Mutating a minibinder against a bacterial carrier domain

The starting design was an 89-residue minibinder that lay with its first and fourth helices against a mostly helical face of a bacterial carrier domain-containing protein. All structures and binding changes described here came from computational prediction, and none was observed in an experiment.

Target sequence: MDAPELDSYIRRKFAEHAEVPEDELFQSGVTLADVVGRSPRMTNSIDLMESFARTANSLRKDHGIRVRLPALPLDTPLTEVVALFLAECERQQPGAVA

Starting binder: SSEFSSALAELIRILESFKDLFRRLENGEISREEARKERRELKKNLRAFEKFKDFKSFEGLRGYEDEDDIADLINIIEFLLRFMEAKLQ

From the binder's first helix, Lys19 formed salt bridges with the target's Asp47 and Glu50, Phe22 rested on Ile46, and Glu26 hydrogen-bonded to Ser45. On the fourth helix, Ile76, Phe79, Leu80 and Phe83 covered a largely nonpolar patch around the target's Ile46, Met49 and Ala53. Nearby, the binder's Asp68 and Asp72 faced the target's basic Arg54, Arg60 and Lys61. Each round was judged against the working design, meaning the best one so far.

Round 1 put glutamate in place of Asp72 and tyrosine in place of Phe83, with little expected effect on binding. The glutamate kept the salt bridge to the target's Lys61 but lost Arg60 and Asn57, while the tyrosine left Ile46 and reached Pro70. The binder also shifted, breaking the link between its Asp68 and the target's Arg54. Neither mutation was kept.

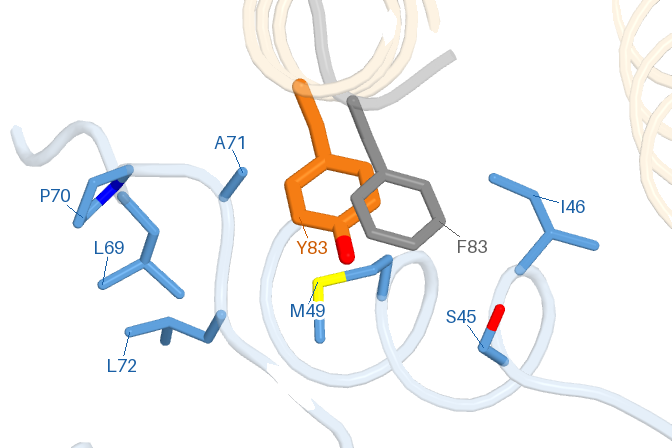
Tyrosine in place of Phe83 near the target's Ile46, Met49 and Pro70, with the old side chain gray, the new one orange and target residues blue. Here and below, any dashes link polar atoms that lie close in one sampled model; the text counts only contacts that most of the models share.

Round 2 tried tryptophan in place of Phe79, which was expected to help. Phenylalanine had touched the target's Met49, Ala53 and Leu69. The larger ring gave up Met49, held the other two, and extended to Phe52, Ala56, Arg68 and Phe85, probably filling this hydrophobic site more completely. The binder's Asn75 also gained a hydrogen bond to the target's Asn57. Trp79 entered the working design.

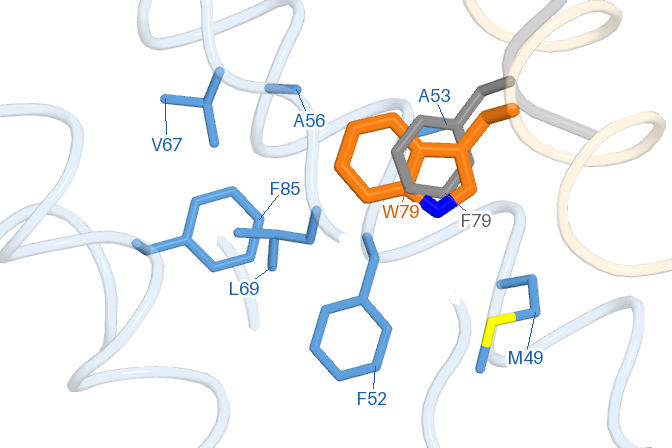
Tryptophan in place of Phe79, among the target's Phe52, Ala53, Ala56, Leu69 and Phe85.

In round 3, glutamine in place of Asn75 and methionine in place of Phe83 were together expected to hurt. The longer amide hydrogen-bonded to the target's Arg60 instead of Asn57, and the methionine traded Ser45 and Ile46 for Pro70 and Ala71. Trp79 also lost touch with the target's Phe85. Either mutation could have been responsible, and both were dropped.

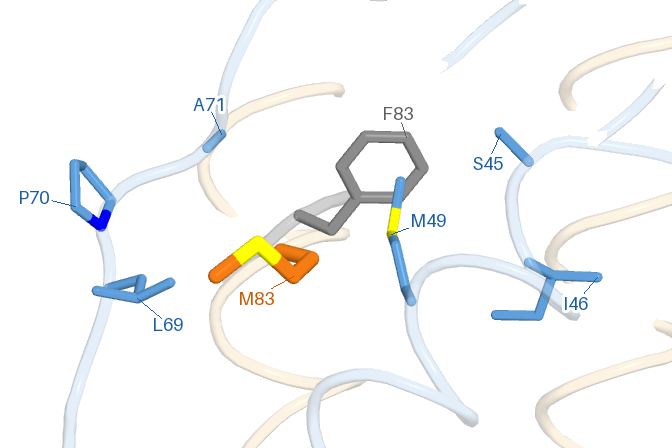
Methionine in place of Phe83, with the target's Ser45, Ile46, Met49, Pro70 and Ala71.

Tryptophan in place of Phe22, in round 4, left predicted binding about level. Phenylalanine had lain against the target's Asn44, Ser45 and Ile46. Tryptophan stayed on Ile46 and hydrogen-bonded to Ser45, but lost Asn44, and the Asn75 hydrogen bond disappeared. Gains and losses may have cancelled, and Phe22 stayed.

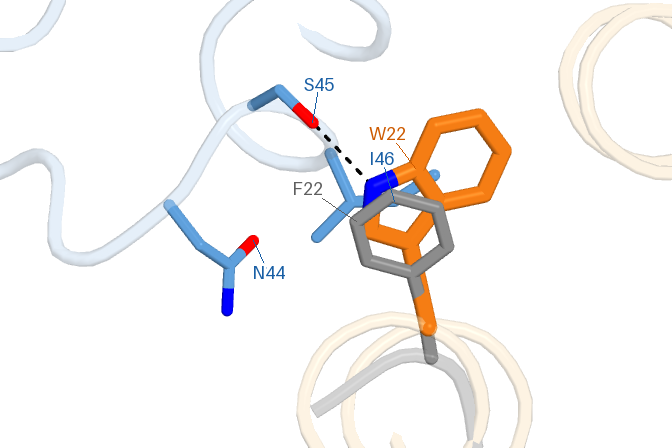
Tryptophan in place of Phe22, beside the target's Asn44, Ser45 and Ile46.

Round 5 placed asparagine at the binder's Asp69, a mutation expected to hurt. Neither version of this loop residue held a steady contact, though elsewhere Phe22 slipped off the target's Asn44 and Phe83 off Ser45. Removing a negative charge near the target's Arg60 may have weakened a longer-range attraction. The aspartate remained.

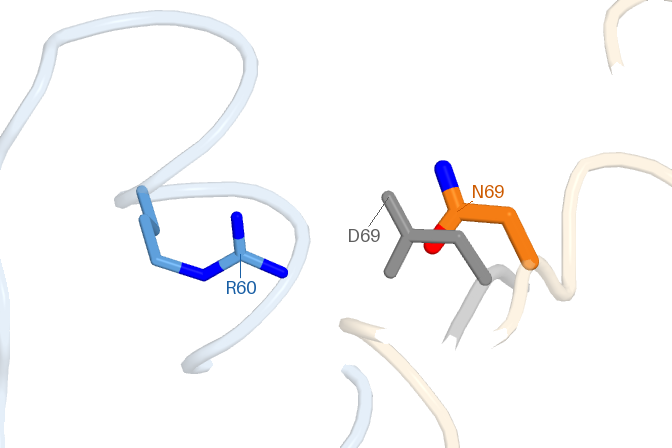
Asparagine in place of the binder's Asp69, with the target's Arg60.

Round 6 tested tyrosine in place of the binder's Asp68, and this was expected to hurt too. The aspartate had only grazed the target's Lys61, and the tyrosine only grazed Arg54. Those contacts explained little, but an acid plausibly suited the basic surroundings better than a neutral ring. It was not adopted.

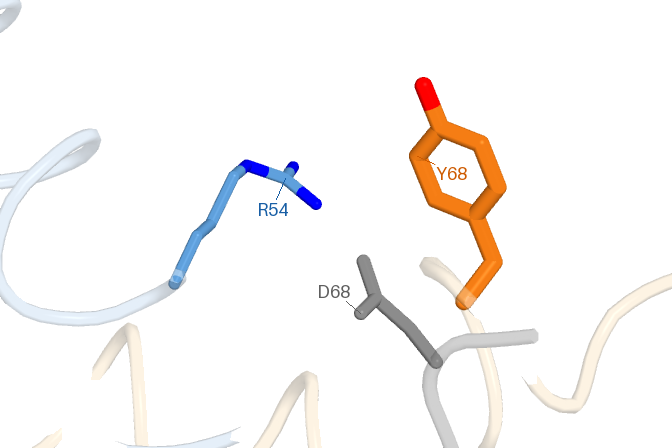
Tyrosine in place of the binder's Asp68, near the target's Arg54.

With alanine in place of Glu26 in round 7, no real change in binding was expected. The hydrogen bond to the target's Ser45 vanished, and Trp79 lost Phe85 while Asp72 settled against Lys61. The bond apparently contributed little, as is common when water competes for polar groups. The working design kept Glu26.

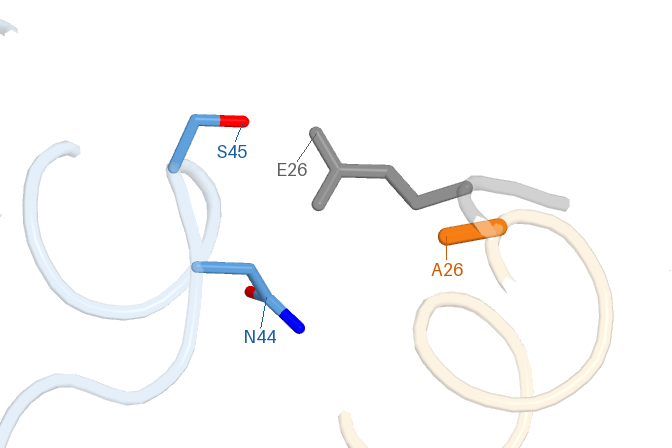
Alanine in place of Glu26, next to the target's Asn44 and Ser45.

Round 8 combined asparagine in place of Lys19 with tryptophan in place of Arg82, and the pair was expected to hurt badly. Lys19 had formed a salt bridge with the target's Glu50, and Arg82 had leaned on Arg68 despite their like charges. The variant could not be placed reliably on the target, so its contacts were unknown. Lost charge pairing or added bulk might have been the cause, and both mutations were discarded.

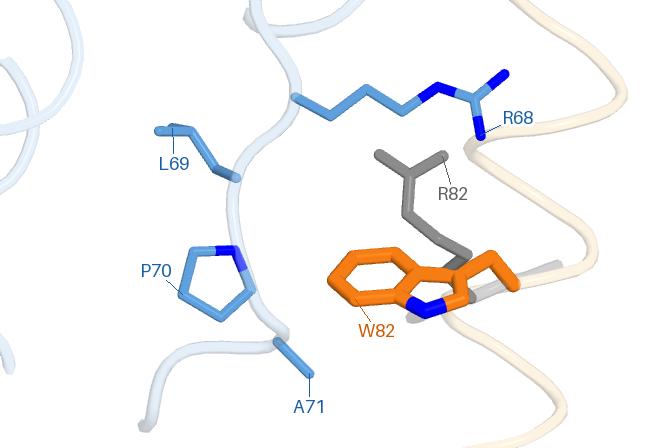
Tryptophan in place of Arg82, with the target's Arg68, Leu69, Pro70 and Ala71.

For round 9, threonine in place of Asp72 came with isoleucine in place of Phe83, and together they were expected to hurt a great deal. Threonine still hydrogen-bonded to the target's Asn57 but, being neutral, could not keep the salt bridges to Arg60 and Lys61. Isoleucine held Met49 and reached Ala71 while losing Ser45 and Ile46. The missing charge was a plausible cause, though it was not isolated. Neither was retained.

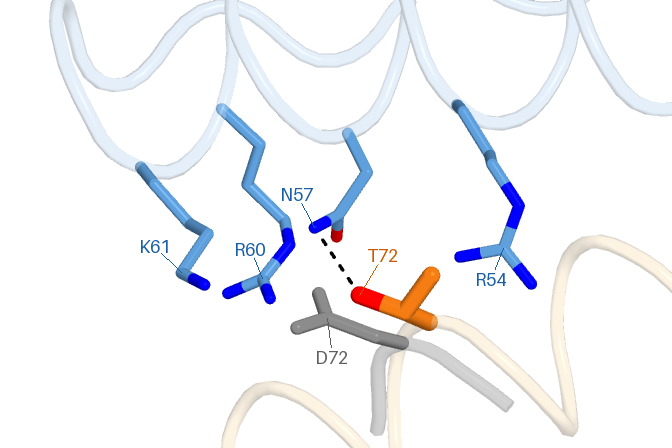
Threonine in place of Asp72, facing the target's Asn57, Arg60 and Lys61.

Tryptophan in place of Glu67 was the mutation in round 10, and it was expected to hurt. This binder loop position had no stable contact before or after, so the contacts offered no explanation. It was, however, another acid removed from the same loop. Glu67 stayed.

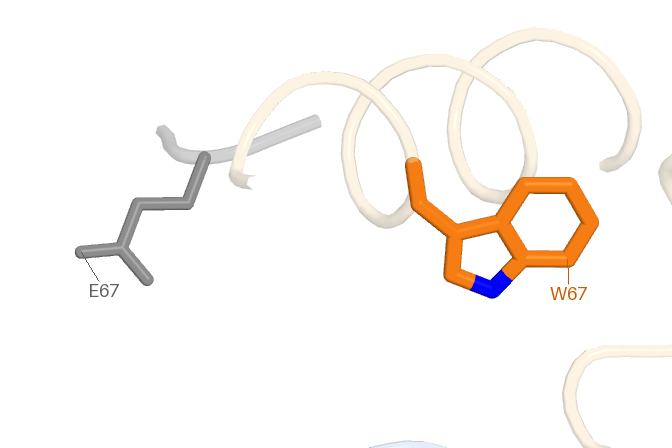
Tryptophan in place of Glu67, with the old binder laid onto the new pose and no target residue close enough to draw.

Round 11 introduced methionine in place of Leu80, which was expected to help. Leucine had touched the target's Ile46 and Met49, whereas methionine touched Ile46 and Glu50. Its flexible, unbranched chain may have fitted the helix surface more easily. Elsewhere, the binder's Glu65 gained a salt bridge to the target's Arg41, though it also approached the like-charged Glu50, and Asp72 pressed against Lys61. Met80 was carried forward.

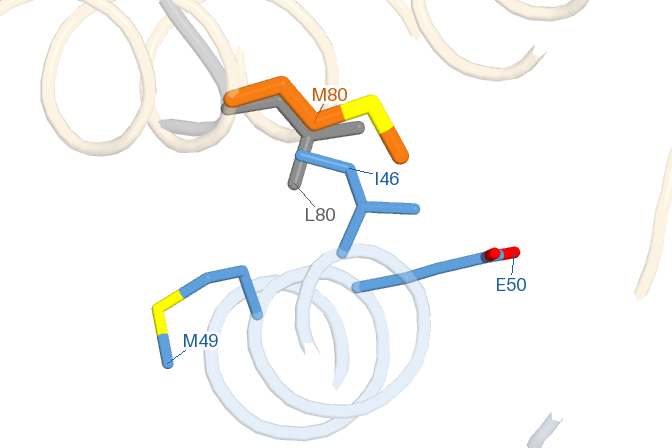
Methionine in place of Leu80, by the target's Ile46, Met49 and Glu50.

In round 12, glutamine in place of the binder's Asp68 was expected to hurt severely. In this working design the aspartate formed a salt bridge with the target's Arg54. Glutamine made no lasting contact, and Glu65 lost Arg41 as well. Two very different neutral replacements had now fared worse, suggesting that the charge mattered. Asp68 was retained.

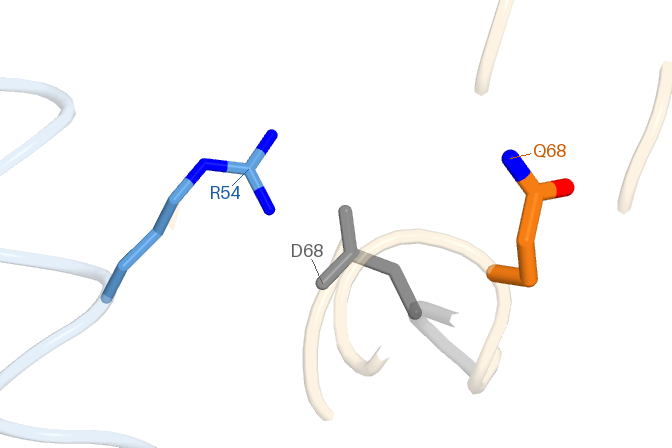
Glutamine in place of the binder's Asp68, with the target's Arg54.

Round 13 put histidine in place of Arg82, and it was expected to hurt. The swap removed the like-charge pairing with the target's Arg68, but also the packing against it, and histidine merely brushed Leu69, Pro70 and Ala71. Asp72 also eased off Lys61. Perhaps the lost packing went unreplaced. The arginine stayed.

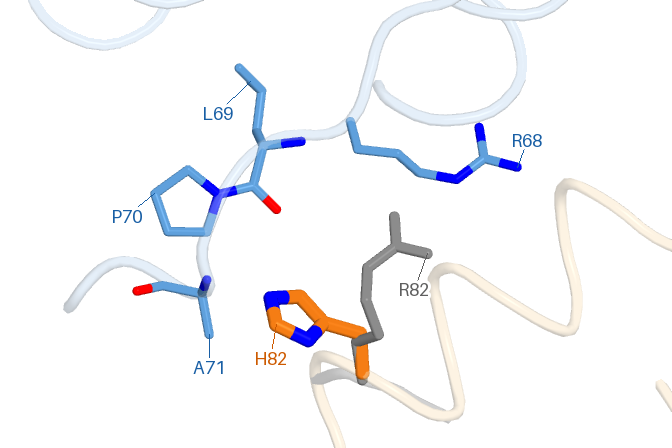
Histidine in place of Arg82, near the target's Arg68, Leu69, Pro70 and Ala71.

Round 14 paired glutamate in place of the binder's Ala71 with histidine in place of Phe83, a combination expected to help. Alanine had hardly reached the target's Arg60, while glutamate lay against it and formed salt bridges with Arg60 and Arg66. Histidine gave up Ile46 but stayed on Met49 and Ser45, adding a hydrogen bond to the serine. Ile76 gained the target's Glu50, and Glu65 lost Arg41. Both new side chains looked chemically suitable, so the credit could not be divided, and both joined the working design.

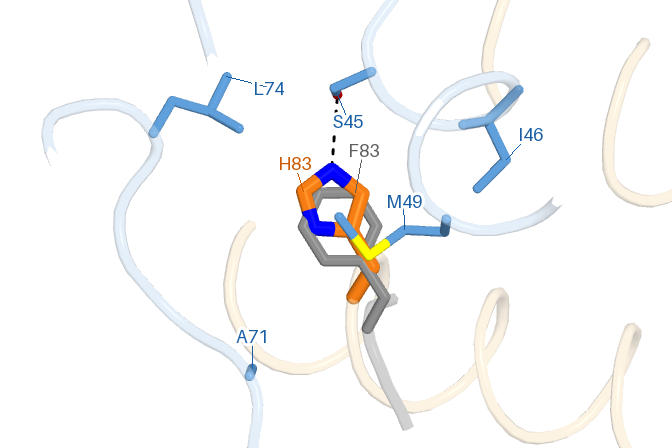
Histidine in place of Phe83, beside the target's Ser45, Ile46 and Met49.

Leucine in place of Phe22 and glutamine in place of Asp72, in round 15, were expected to hurt heavily. No trustworthy bound arrangement emerged. The mutations removed a ring that had covered the target's Asn44 and Ile46, and an acid that had paired with Arg60 and Lys61. Either loss could have mattered, and both originals stayed.

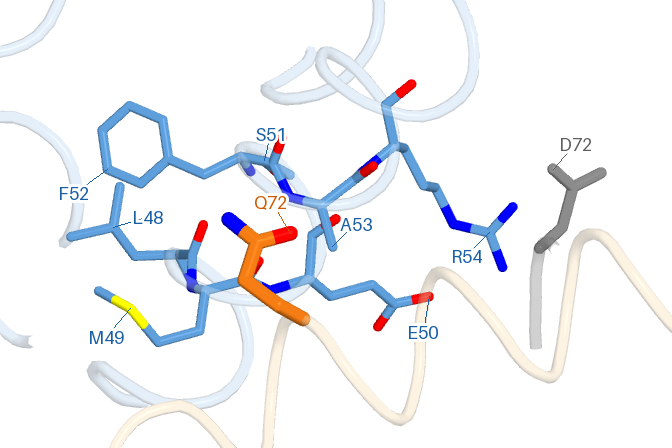
Glutamine in place of Asp72, with the variant laid onto the earlier design's pose and the target's Glu50, Ala53 and Arg54 among the residues drawn.

Round 16 tried isoleucine in place of Arg82, which was expected neither to help nor to hurt. Arginine had rested on the target's Arg68 and hydrogen-bonded to the Leu69 backbone. Isoleucine instead packed on the target's Ala71, and His83 gained Ile46. Unlike histidine at position 82, it found replacement packing, which may explain the even result. It was not carried forward.

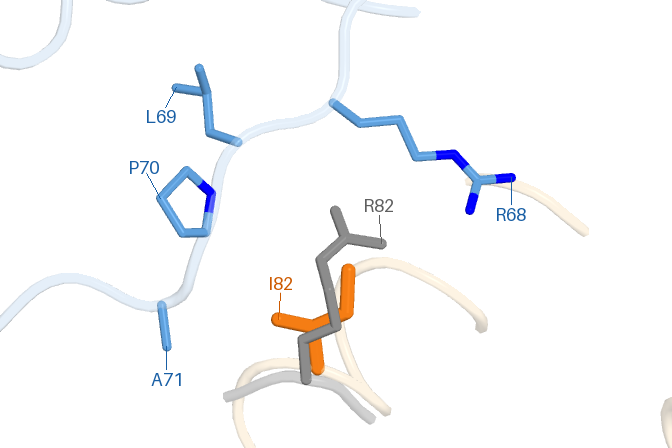
Isoleucine in place of Arg82, with the target's Arg68, Leu69, Pro70 and Ala71.

The best design overall was the one from round 14, carrying Glu71, Trp79, Met80 and His83. It had a confidently modelled interface and was predicted to bind far better than the start.

Final binder: SSEFSSALAELIRILESFKDLFRRLENGEISREEARKERRELKKNLRAFEKFKDFKSFEGLRGYEDEDDIEDLINIIEWMLRHMEAKLQ

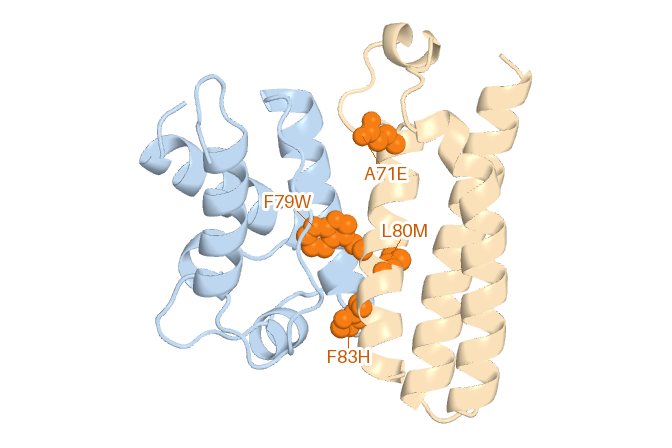
The whole final complex, with the target pale blue, the binder pale orange and the side chains that differ from the start as orange spheres.

For this target, the predictions favored a hydrophobic center with an acidic flank. The center called for tryptophan at binder position 79, reaching the target's Phe52, Ala56, Leu69 and Phe85, and methionine at 80 against Ile46 and Glu50. An aromatic ring at 22 covered Ile46, with Ile76 and Lys19 completing that stretch, although neither of those two was tested alone. Histidine at 83 suited the target's Ser45, with support only from its pairing with Glu71. At 82, arginine or isoleucine was favored over histidine.

On the flank, the predictions favored acids at binder positions 67, 68, 69, 71 and 72, facing the target's Arg54, Arg60, Lys61 and Arg66, with Asn75 hydrogen-bonding to Asn57. The main thing to avoid was neutralizing that stretch. Every variant that lost one of its acids was predicted to bind worse, even where the acid had shown no steady contact, although the evidence at 72 came only from paired mutations.